Q: The target is a DUF35 domain-containing protein, with this sequence: MKPMSFERFGKISYVAETKTREFIKYLEEEKIAATQCKKCQKLHFPPRADCDACLSSEMEWAPLSGKCKLITYTNVHFAPTSFRYDAPYTLAVAQLKEGPLVFAPLSKGIPENEVKIGMELKLTPVKMMGDRIIYEIRKP

The starting minibinder is: HPHRRPRLIFEWRFPVPEEDAKALMSVDYPDARRLADLDGDAKVLSVNNTPEHLLIVYVYRDRRSGRYYIATRLYRWVPN

Predicted starting complex, target first:
Amino acid sequence: MKPMSFERFGKISYVAETKTREFIKYLEEEKIAATQCKKCQKLHFPPRADCDACLSSEMEWAPLSGKCKLITYTNVHFAPTSFRYDAPYTLAVAQLKEGPLVFAPLSKGIPENEVKIGMELKLTPVKMMGDRIIYEIRKP
Amino acid sequence: HPHRRPRLIFEWRFPVPEEDAKALMSVDYPDARRLADLDGDAKVLSVNNTPEHLLIVYVYRDRRSGRYYIATRLYRWVPN
Repeated sequence: MKPMSFERFGKISYVAETKTREFIKYLEEEKIAATQCKKCQKLHFPPRADCDACLSSEMEWAPLSGKCKLITYTNVHFAPTSFRYDAPYTLAVAQLKEGPLVFAPLSKGIPENEVKIGMELKLTPVKMMGDRIIYEIRKP
Repeated sequence: HPHRRPRLIFEWRFPVPEEDAKALMSVDYPDARRLADLDGDAKVLSVNNTPEHLLIVYVYRDRRSGRYYIATRLYRWVPN
């Protein structure tokens, strides 16, 4: 069996491997967590091992509520066979209540005619096929 | 937008398996790629251009690592 890897939640370009393993553990516990700089208090989601504002490596985990507002979205008309979602599906940018922007799929459980910029939503961990865990944006 | 310009306010990427990425690379929106100043080997998968924002989703191969990514850029339209 392959070990858990960075590709499992699709957001790893700036996350150190040690922070990635702990982030995945939070997701498996149905939690969303960020890292916060101890020096300047900047919150980073997805988590970072260092602060991109003050360059400090003194980071601690901070729980997030998952509450967010929809900033914008786009419909995607293709679906690779390994994707959880059949096309068309929706990808969105939302702003977490705590400040950071997030890019994630918008749940198909939200009827298309109910999707509105500014609507209140919740970033939610989701277990996918093939032992993957990700997060998506759902109704609260 | 002849009187407005895009300002990048958010970007993100995540890795995808090679087989998924190659399936996605058959589609492109070259006008959106040019507007966002993306490399020529990136393929724009989806575009939403509203009065306030330009959202672009694309796939590309990182030349240093050889990995494929789905990426997003969010721009805000601002006055010239």

All structures and binding effects here are predictions; none of these binders has been made or assayed.

How does the binder mutation Trp12→Gln fare?

A: It outperforms the starting design in silico. Trp12, on the binder's first strand, rests against target Pro46 and Phe103. Glutamine keeps both contacts and adds a hydrogen bond to the backbone of Phe103, which plausibly explains the gain. The binder shifts, and its Pro15 leaves target Glu7. This mutant becomes the parent, the design on which new mutations are made until one improves on it.

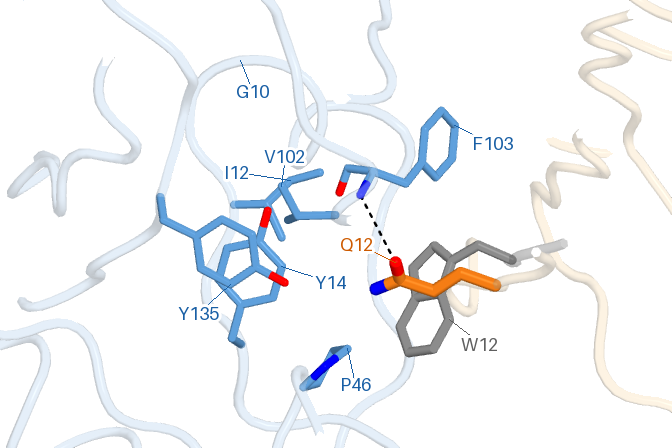
Trp12→Gln, with the old side chain in gray, the new one in orange and target residues, including Pro46 and Phe103, in blue. Here and below, any dashes link polar atoms that lie close in one sampled model; some don't hold up in repeat predictions, and the text doesn't count them.

Q: What about Val27→Ile?

A: The mutant matches the parent in silico, so valine stays. Either side chain at this loop position touches target Phe78. The binder moves, but the extra carbon finds no new partner.

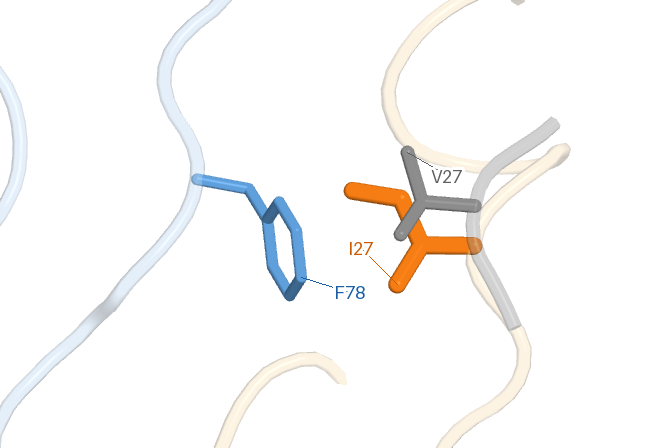
Val27→Ile beside target Phe78.

Q: And Ile70→Glu, on the fourth strand?

A: It comes out about even. A nonpolar contact with target Phe9 gives way to a salt bridge with target Arg8. Binder Phe14 also reaches that arginine, while binder Phe10 loses target Val93 and Val102. The gains and losses may cancel.

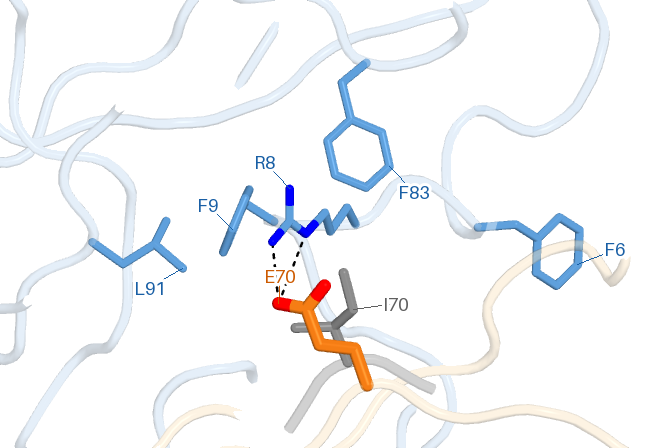
Ile70→Glu with target Arg8, Phe9 and Phe83.

Q: What happens with Leu24→Phe and Val57→Lys together?

A: This mutant underperforms the parent in silico by a wide margin. In the parent, Leu24 on the helix touches target Pro80, and Val57 on the third strand sits against target Thr74, Leu91 and Phe103. The mutant cannot be placed reliably on the target. Burying lysine's charge in that largely nonpolar patch is a plausible cause, though the pair does not separate the two effects.

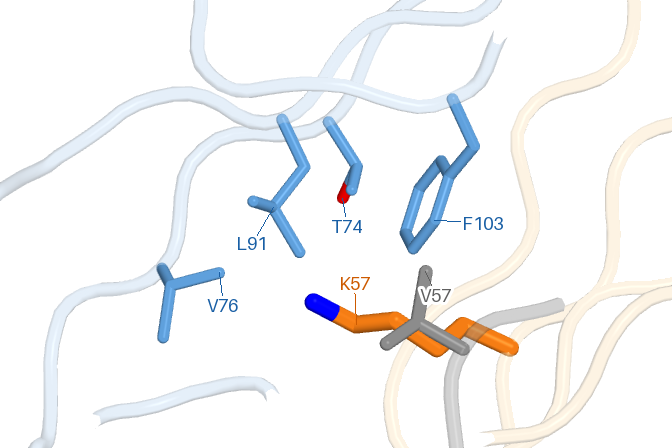
Val57→Lys with target Thr74, Leu91 and Phe103.

Q: How about Phe10→Asn with Asn48→Leu?

A: It underperforms badly in silico, and its binding mode is uncertain. The parent's Phe10, on the first strand, lies against target Val93, Leu101, Val102 and Phe103, while its Asn48, on the second, hydrogen-bonds to the backbone of target Tyr73. Asparagine is a poor match for that greasy surface, and a leucine side chain cannot form hydrogen bonds, so either mutation could be responsible.

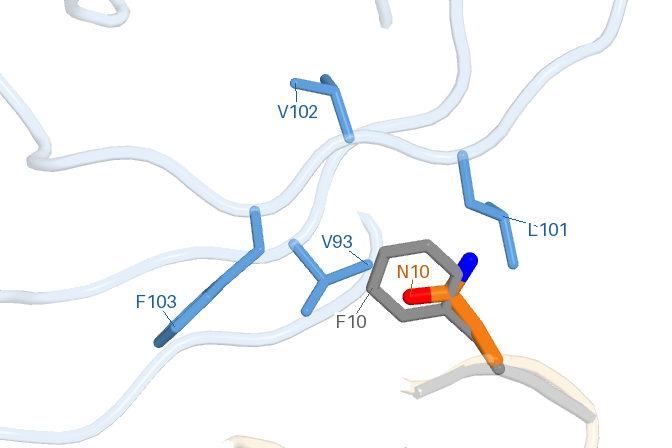
Phe10→Asn, laid onto the parent's pose, with target Val93, Leu101, Val102 and Phe103.

Q: What do Gln12→Asn and Tyr69→Leu do?

A: Together they underperform the parent in silico. Asparagine, a carbon shorter than glutamine, gives up target Pro46 and Phe103, backbone hydrogen bond included, and bonds to target Tyr14 instead. Binder Phe10 loses target Val102, and binder Phe14 trades target Phe103 for Arg8. Shorter reach may be the problem. Position 69, on the fourth strand, has no consistent target contact in either form, but could matter to the binder's fold.

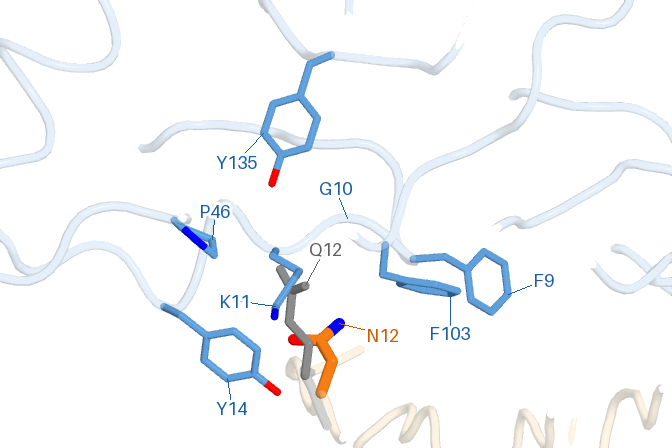
Gln12→Asn with target Tyr14, Pro46 and Phe103.

Q: And Tyr29→Asn?

A: It is level with the parent. The loop tyrosine only grazes target Phe78; with asparagine, the binder repositions and that contact fades. There seems to be little to lose here.

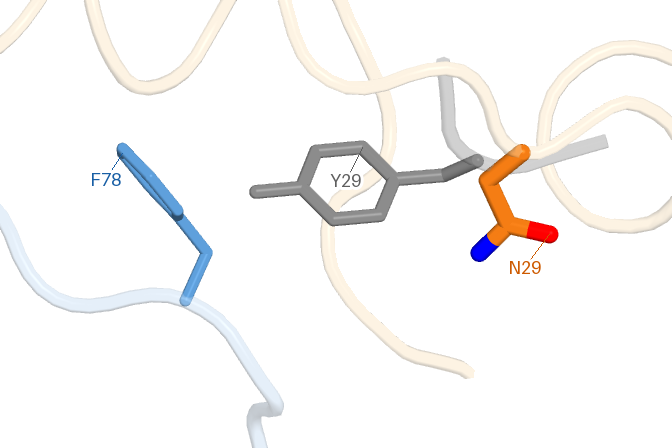
Tyr29→Asn near target Phe78.

Q: What about Phe14→Ile with Leu24→Phe?

A: The predicted performance hardly changes. On the first strand, Phe14 touches target Phe9, Tyr14 and Phe103, of which isoleucine keeps only Phe103. Meanwhile, binder Phe24 extends beyond target Pro80 to Phe78 and Phe83, perhaps compensating. Its being tolerated here also casts more suspicion on Lys57 in the earlier pairing.

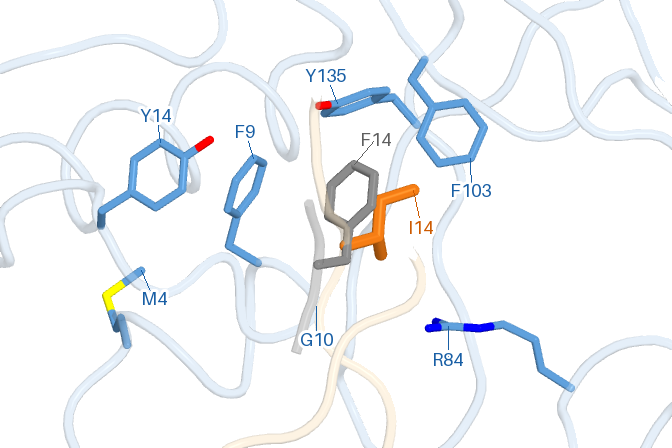
Phe14→Ile with target Phe9, Tyr14 and Phe103.

Q: How does Val16→Glu do?

A: It roughly ties with the parent. This loop valine has no lasting target contact, whereas glutamate reaches target Ser5 and hydrogen-bonds to it. Such a bond competes with water, which may be why it adds little.

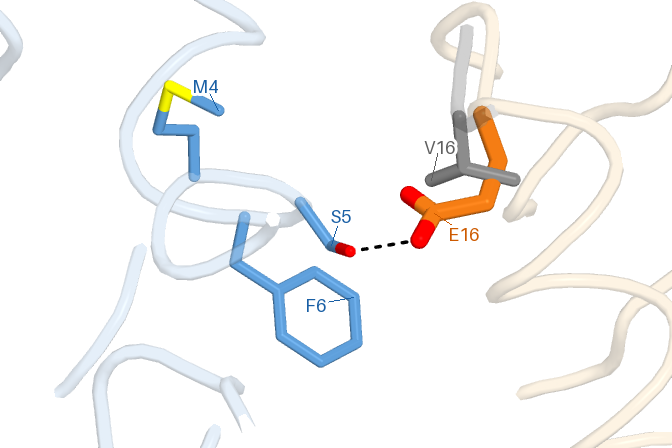
Val16→Glu with target Met4, Ser5 and Phe6.

Q: And Asp20→Ile, on the helix?

A: Neither mutant nor parent has a clear edge. Aspartate touches target Pro80 and hydrogen-bonds to target Ser82; isoleucine instead leans on target Met4 and Phe83. As the binder shifts, its Leu24 gains target Phe83 and its Val27 gains target Pro80. Nonpolar contact appears to make up for the lost bond.

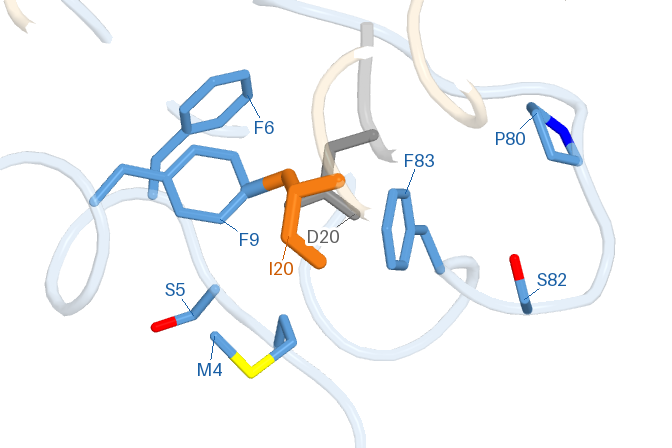
Asp20→Ile with target Met4, Pro80, Ser82 and Phe83.

Q: What does Ser46→His do?

A: In silico, it underperforms the parent heavily. Serine, on the second strand, fits against target Thr74 and hydrogen-bonds to it and to the backbone of target Asn75. No dependable arrangement emerges with histidine, whose ring is probably too bulky to replace a small hydroxyl so close to the target's strand.

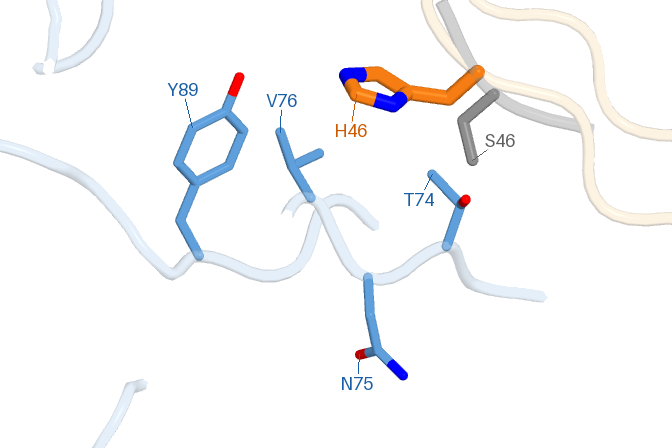
Ser46→His with target Thr74, Asn75, Val76 and Tyr89.

Q: How about Leu24→Tyr with Ala71→Leu?

A: The pair performs on a par with the parent. Tyrosine keeps target Pro80, adds Ser5 and Phe78, and hydrogen-bonds to target Ser5 and Tyr89. Possibly offsetting this, binder Phe10 loses target Val102 and binder Asp20 loses target Pro80. Position 71, on the fourth strand, has no regular target partner either way.

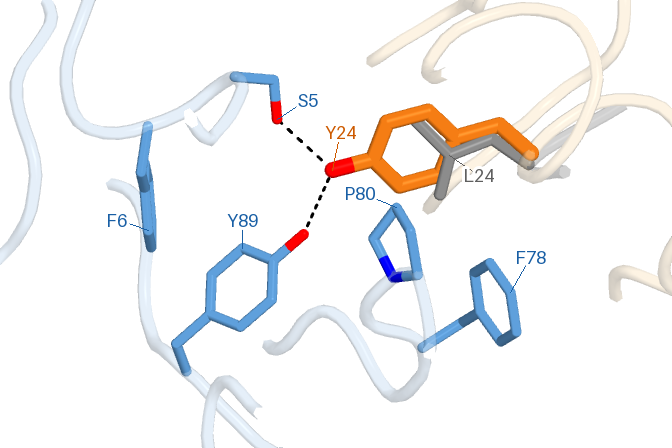
Leu24→Tyr with target Ser5, Phe78, Pro80 and Tyr89.

Q: And Pro15→Phe?

A: The outcome is essentially unchanged. Proline, on the first strand, just brushes target Arg8. With phenylalanine, the binder's backbone hydrogen-bonds to target Ser13 and to the backbone of target Gly10. The contacts do not explain why this brings no gain.

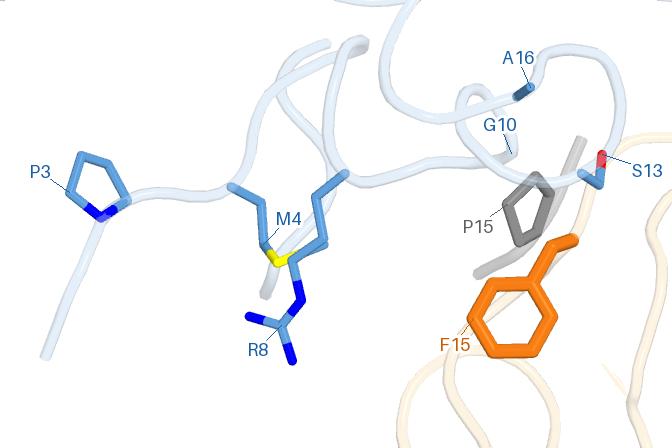
Pro15→Phe with target Arg8, Gly10 and Ser13.

Q: What comes of Phe14→Tyr with Tyr69→Asn?

A: That combination underperforms in silico. The binder shifts, and its new tyrosine keeps target Phe9 and Phe103 while exchanging target Tyr14 for Arg8. Binder position 69 still makes no stable target contact. Both mutants that replace Tyr69 fall behind, hinting at a structural role, but neither changes it alone.

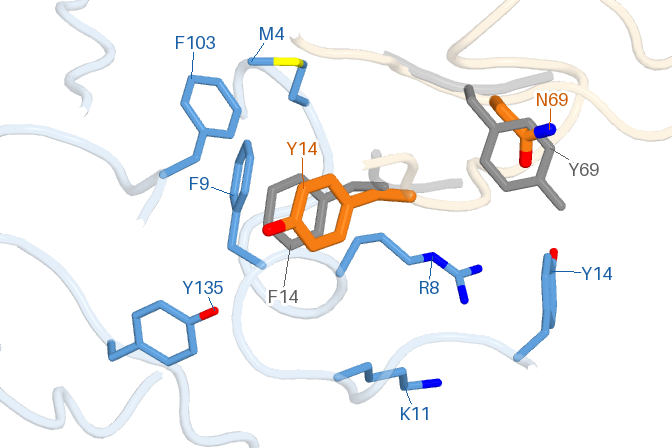
The Phe14→Tyr, Tyr69→Asn mutant with target Arg8, Phe9, Tyr14 and Phe103.

Q: What about Leu74→Ile?

A: It underperforms the parent sharply in silico. Leucine, on the fourth strand, touches target Val93; isoleucine keeps that contact and adds target Thr72, so the contacts do not account for the drop. Branching closer to the backbone may disturb the local fit.

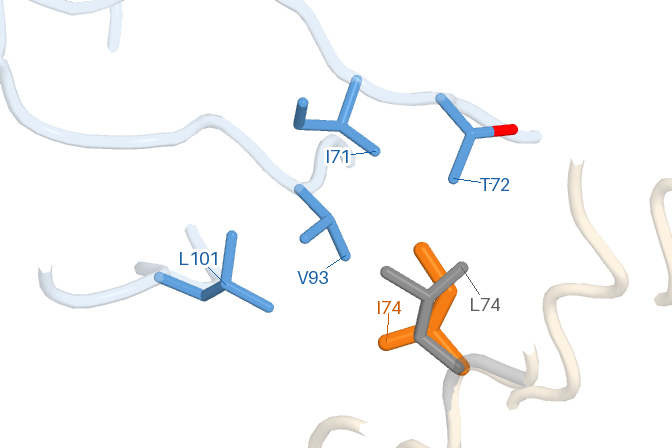
Leu74→Ile with target Thr72 and Val93.

Q: And Val27→Pro?

A: This mutant keeps pace with the parent. Proline touches target Phe78, as valine and isoleucine do, suggesting that various modest nonpolar side chains serve in this loop.

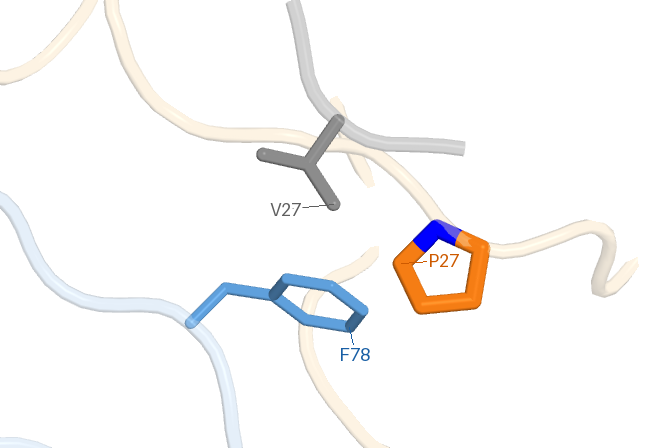
Val27→Pro beside target Phe78, with the parent laid onto the mutant's pose.

Q: How do Gly40→Pro and Val57→Ala fare?

A: They outperform the parent in silico, and this mutant becomes the new parent. Loop position 40 has no persistent target contact before or after. Alanine at 57 loses target Phe103 and only skims Thr74 and Leu91. The binder resettles, and its Gln12 gains contact with target Val102 and hydrogen bonds to the backbones of target Phe45 and Leu101. Binder His53 and Leu74 lose target Ile71 and Val93, respectively. The smaller alanine may let Gln12 seat more closely, or proline may stiffen the loop; neither can be credited alone.

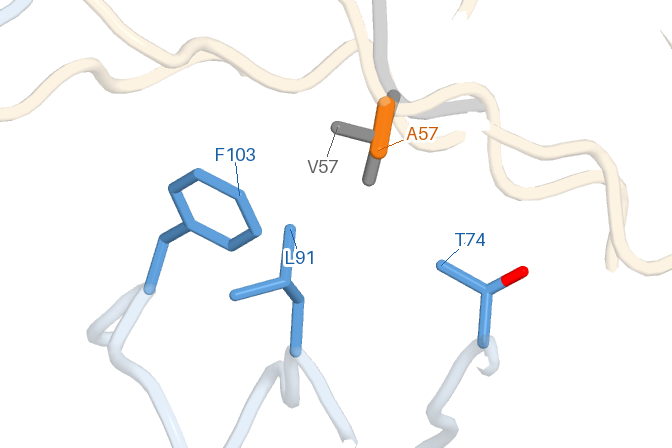
Val57→Ala with target Thr74, Leu91 and Phe103.

Q: What about Gln12→Lys with Pro17→Ile?

A: Against the new parent, it greatly underperforms in silico. Lysine forms a salt bridge with target Glu17 and still touches target Phe103, but glutamine's bonds to the target backbone are gone. In the loop, isoleucine loses proline's contact with target Arg132. The binder moves, so its Met25, Thr50 and His53 meet target Phe78, Ile117 and Ile71, respectively, while its Phe10 loses target Val102 and its Phe14 loses target Phe103 and Pro105. The missing hydrogen bonds are a likely cause, though Ile17 may contribute.

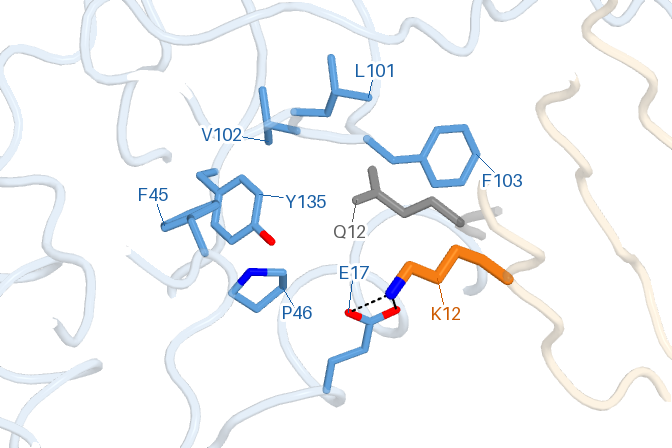
Gln12→Lys with target Glu17, Phe45, Leu101 and Phe103.

Q: Which design ranks highest overall?

A: The one carrying Trp12→Gln, Gly40→Pro and Val57→Ala, which far outperforms the starting design in silico and has a confidently predicted interface.

Its sequence is: HPHRRPRLIFEQRFPVPEEDAKALMSVDYPDARRLADLDPDAKVLSVNNTPEHLLIAYVYRDRRSGRYYIATRLYRWVPN

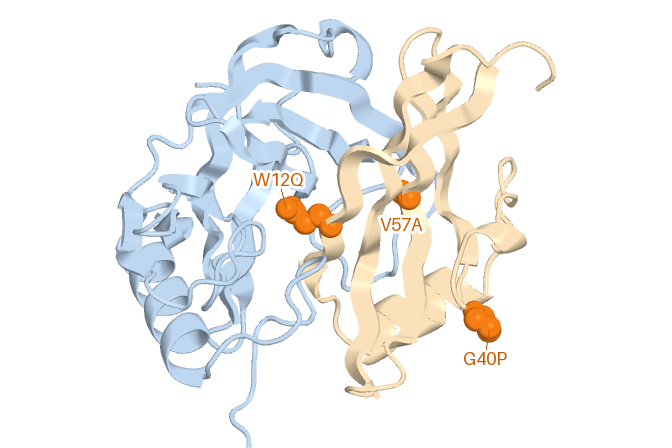
The whole final complex, with the target in pale blue, the binder in pale orange and the side chains that differ from the start as orange spheres.

Q: So what does this target want from a binder?

A: The predictions favor nonpolar cover for the target's strands, combined with hydrogen bonds to its backbone. Binder Phe10 covers target Val93 and Leu101 through Phe103, and binder Phe14, Ile70 and Thr72 also gather around that phenylalanine. Glutamine is the preferred residue tried at binder position 12, bonding to the backbones of target Phe45, Leu101 and Phe103. The binder's small, polar Ser46 and Asn48 bond along target Tyr73 through Asn75, with binder Leu55 alongside.

The target loop bearing Phe78, Pro80 and Phe83 appears more forgiving, accepting aspartate or isoleucine at binder position 20, leucine or an aromatic at 24, and modest nonpolar residues at 27.

The predictions also favor alanine at binder position 57 together with proline at 40, and keeping Leu74. They disfavor histidine at 46 and isoleucine at 74. On the weaker evidence of paired mutations, they also argue against lysine at 12 or 57, asparagine at 10 or 12, and replacing Tyr69.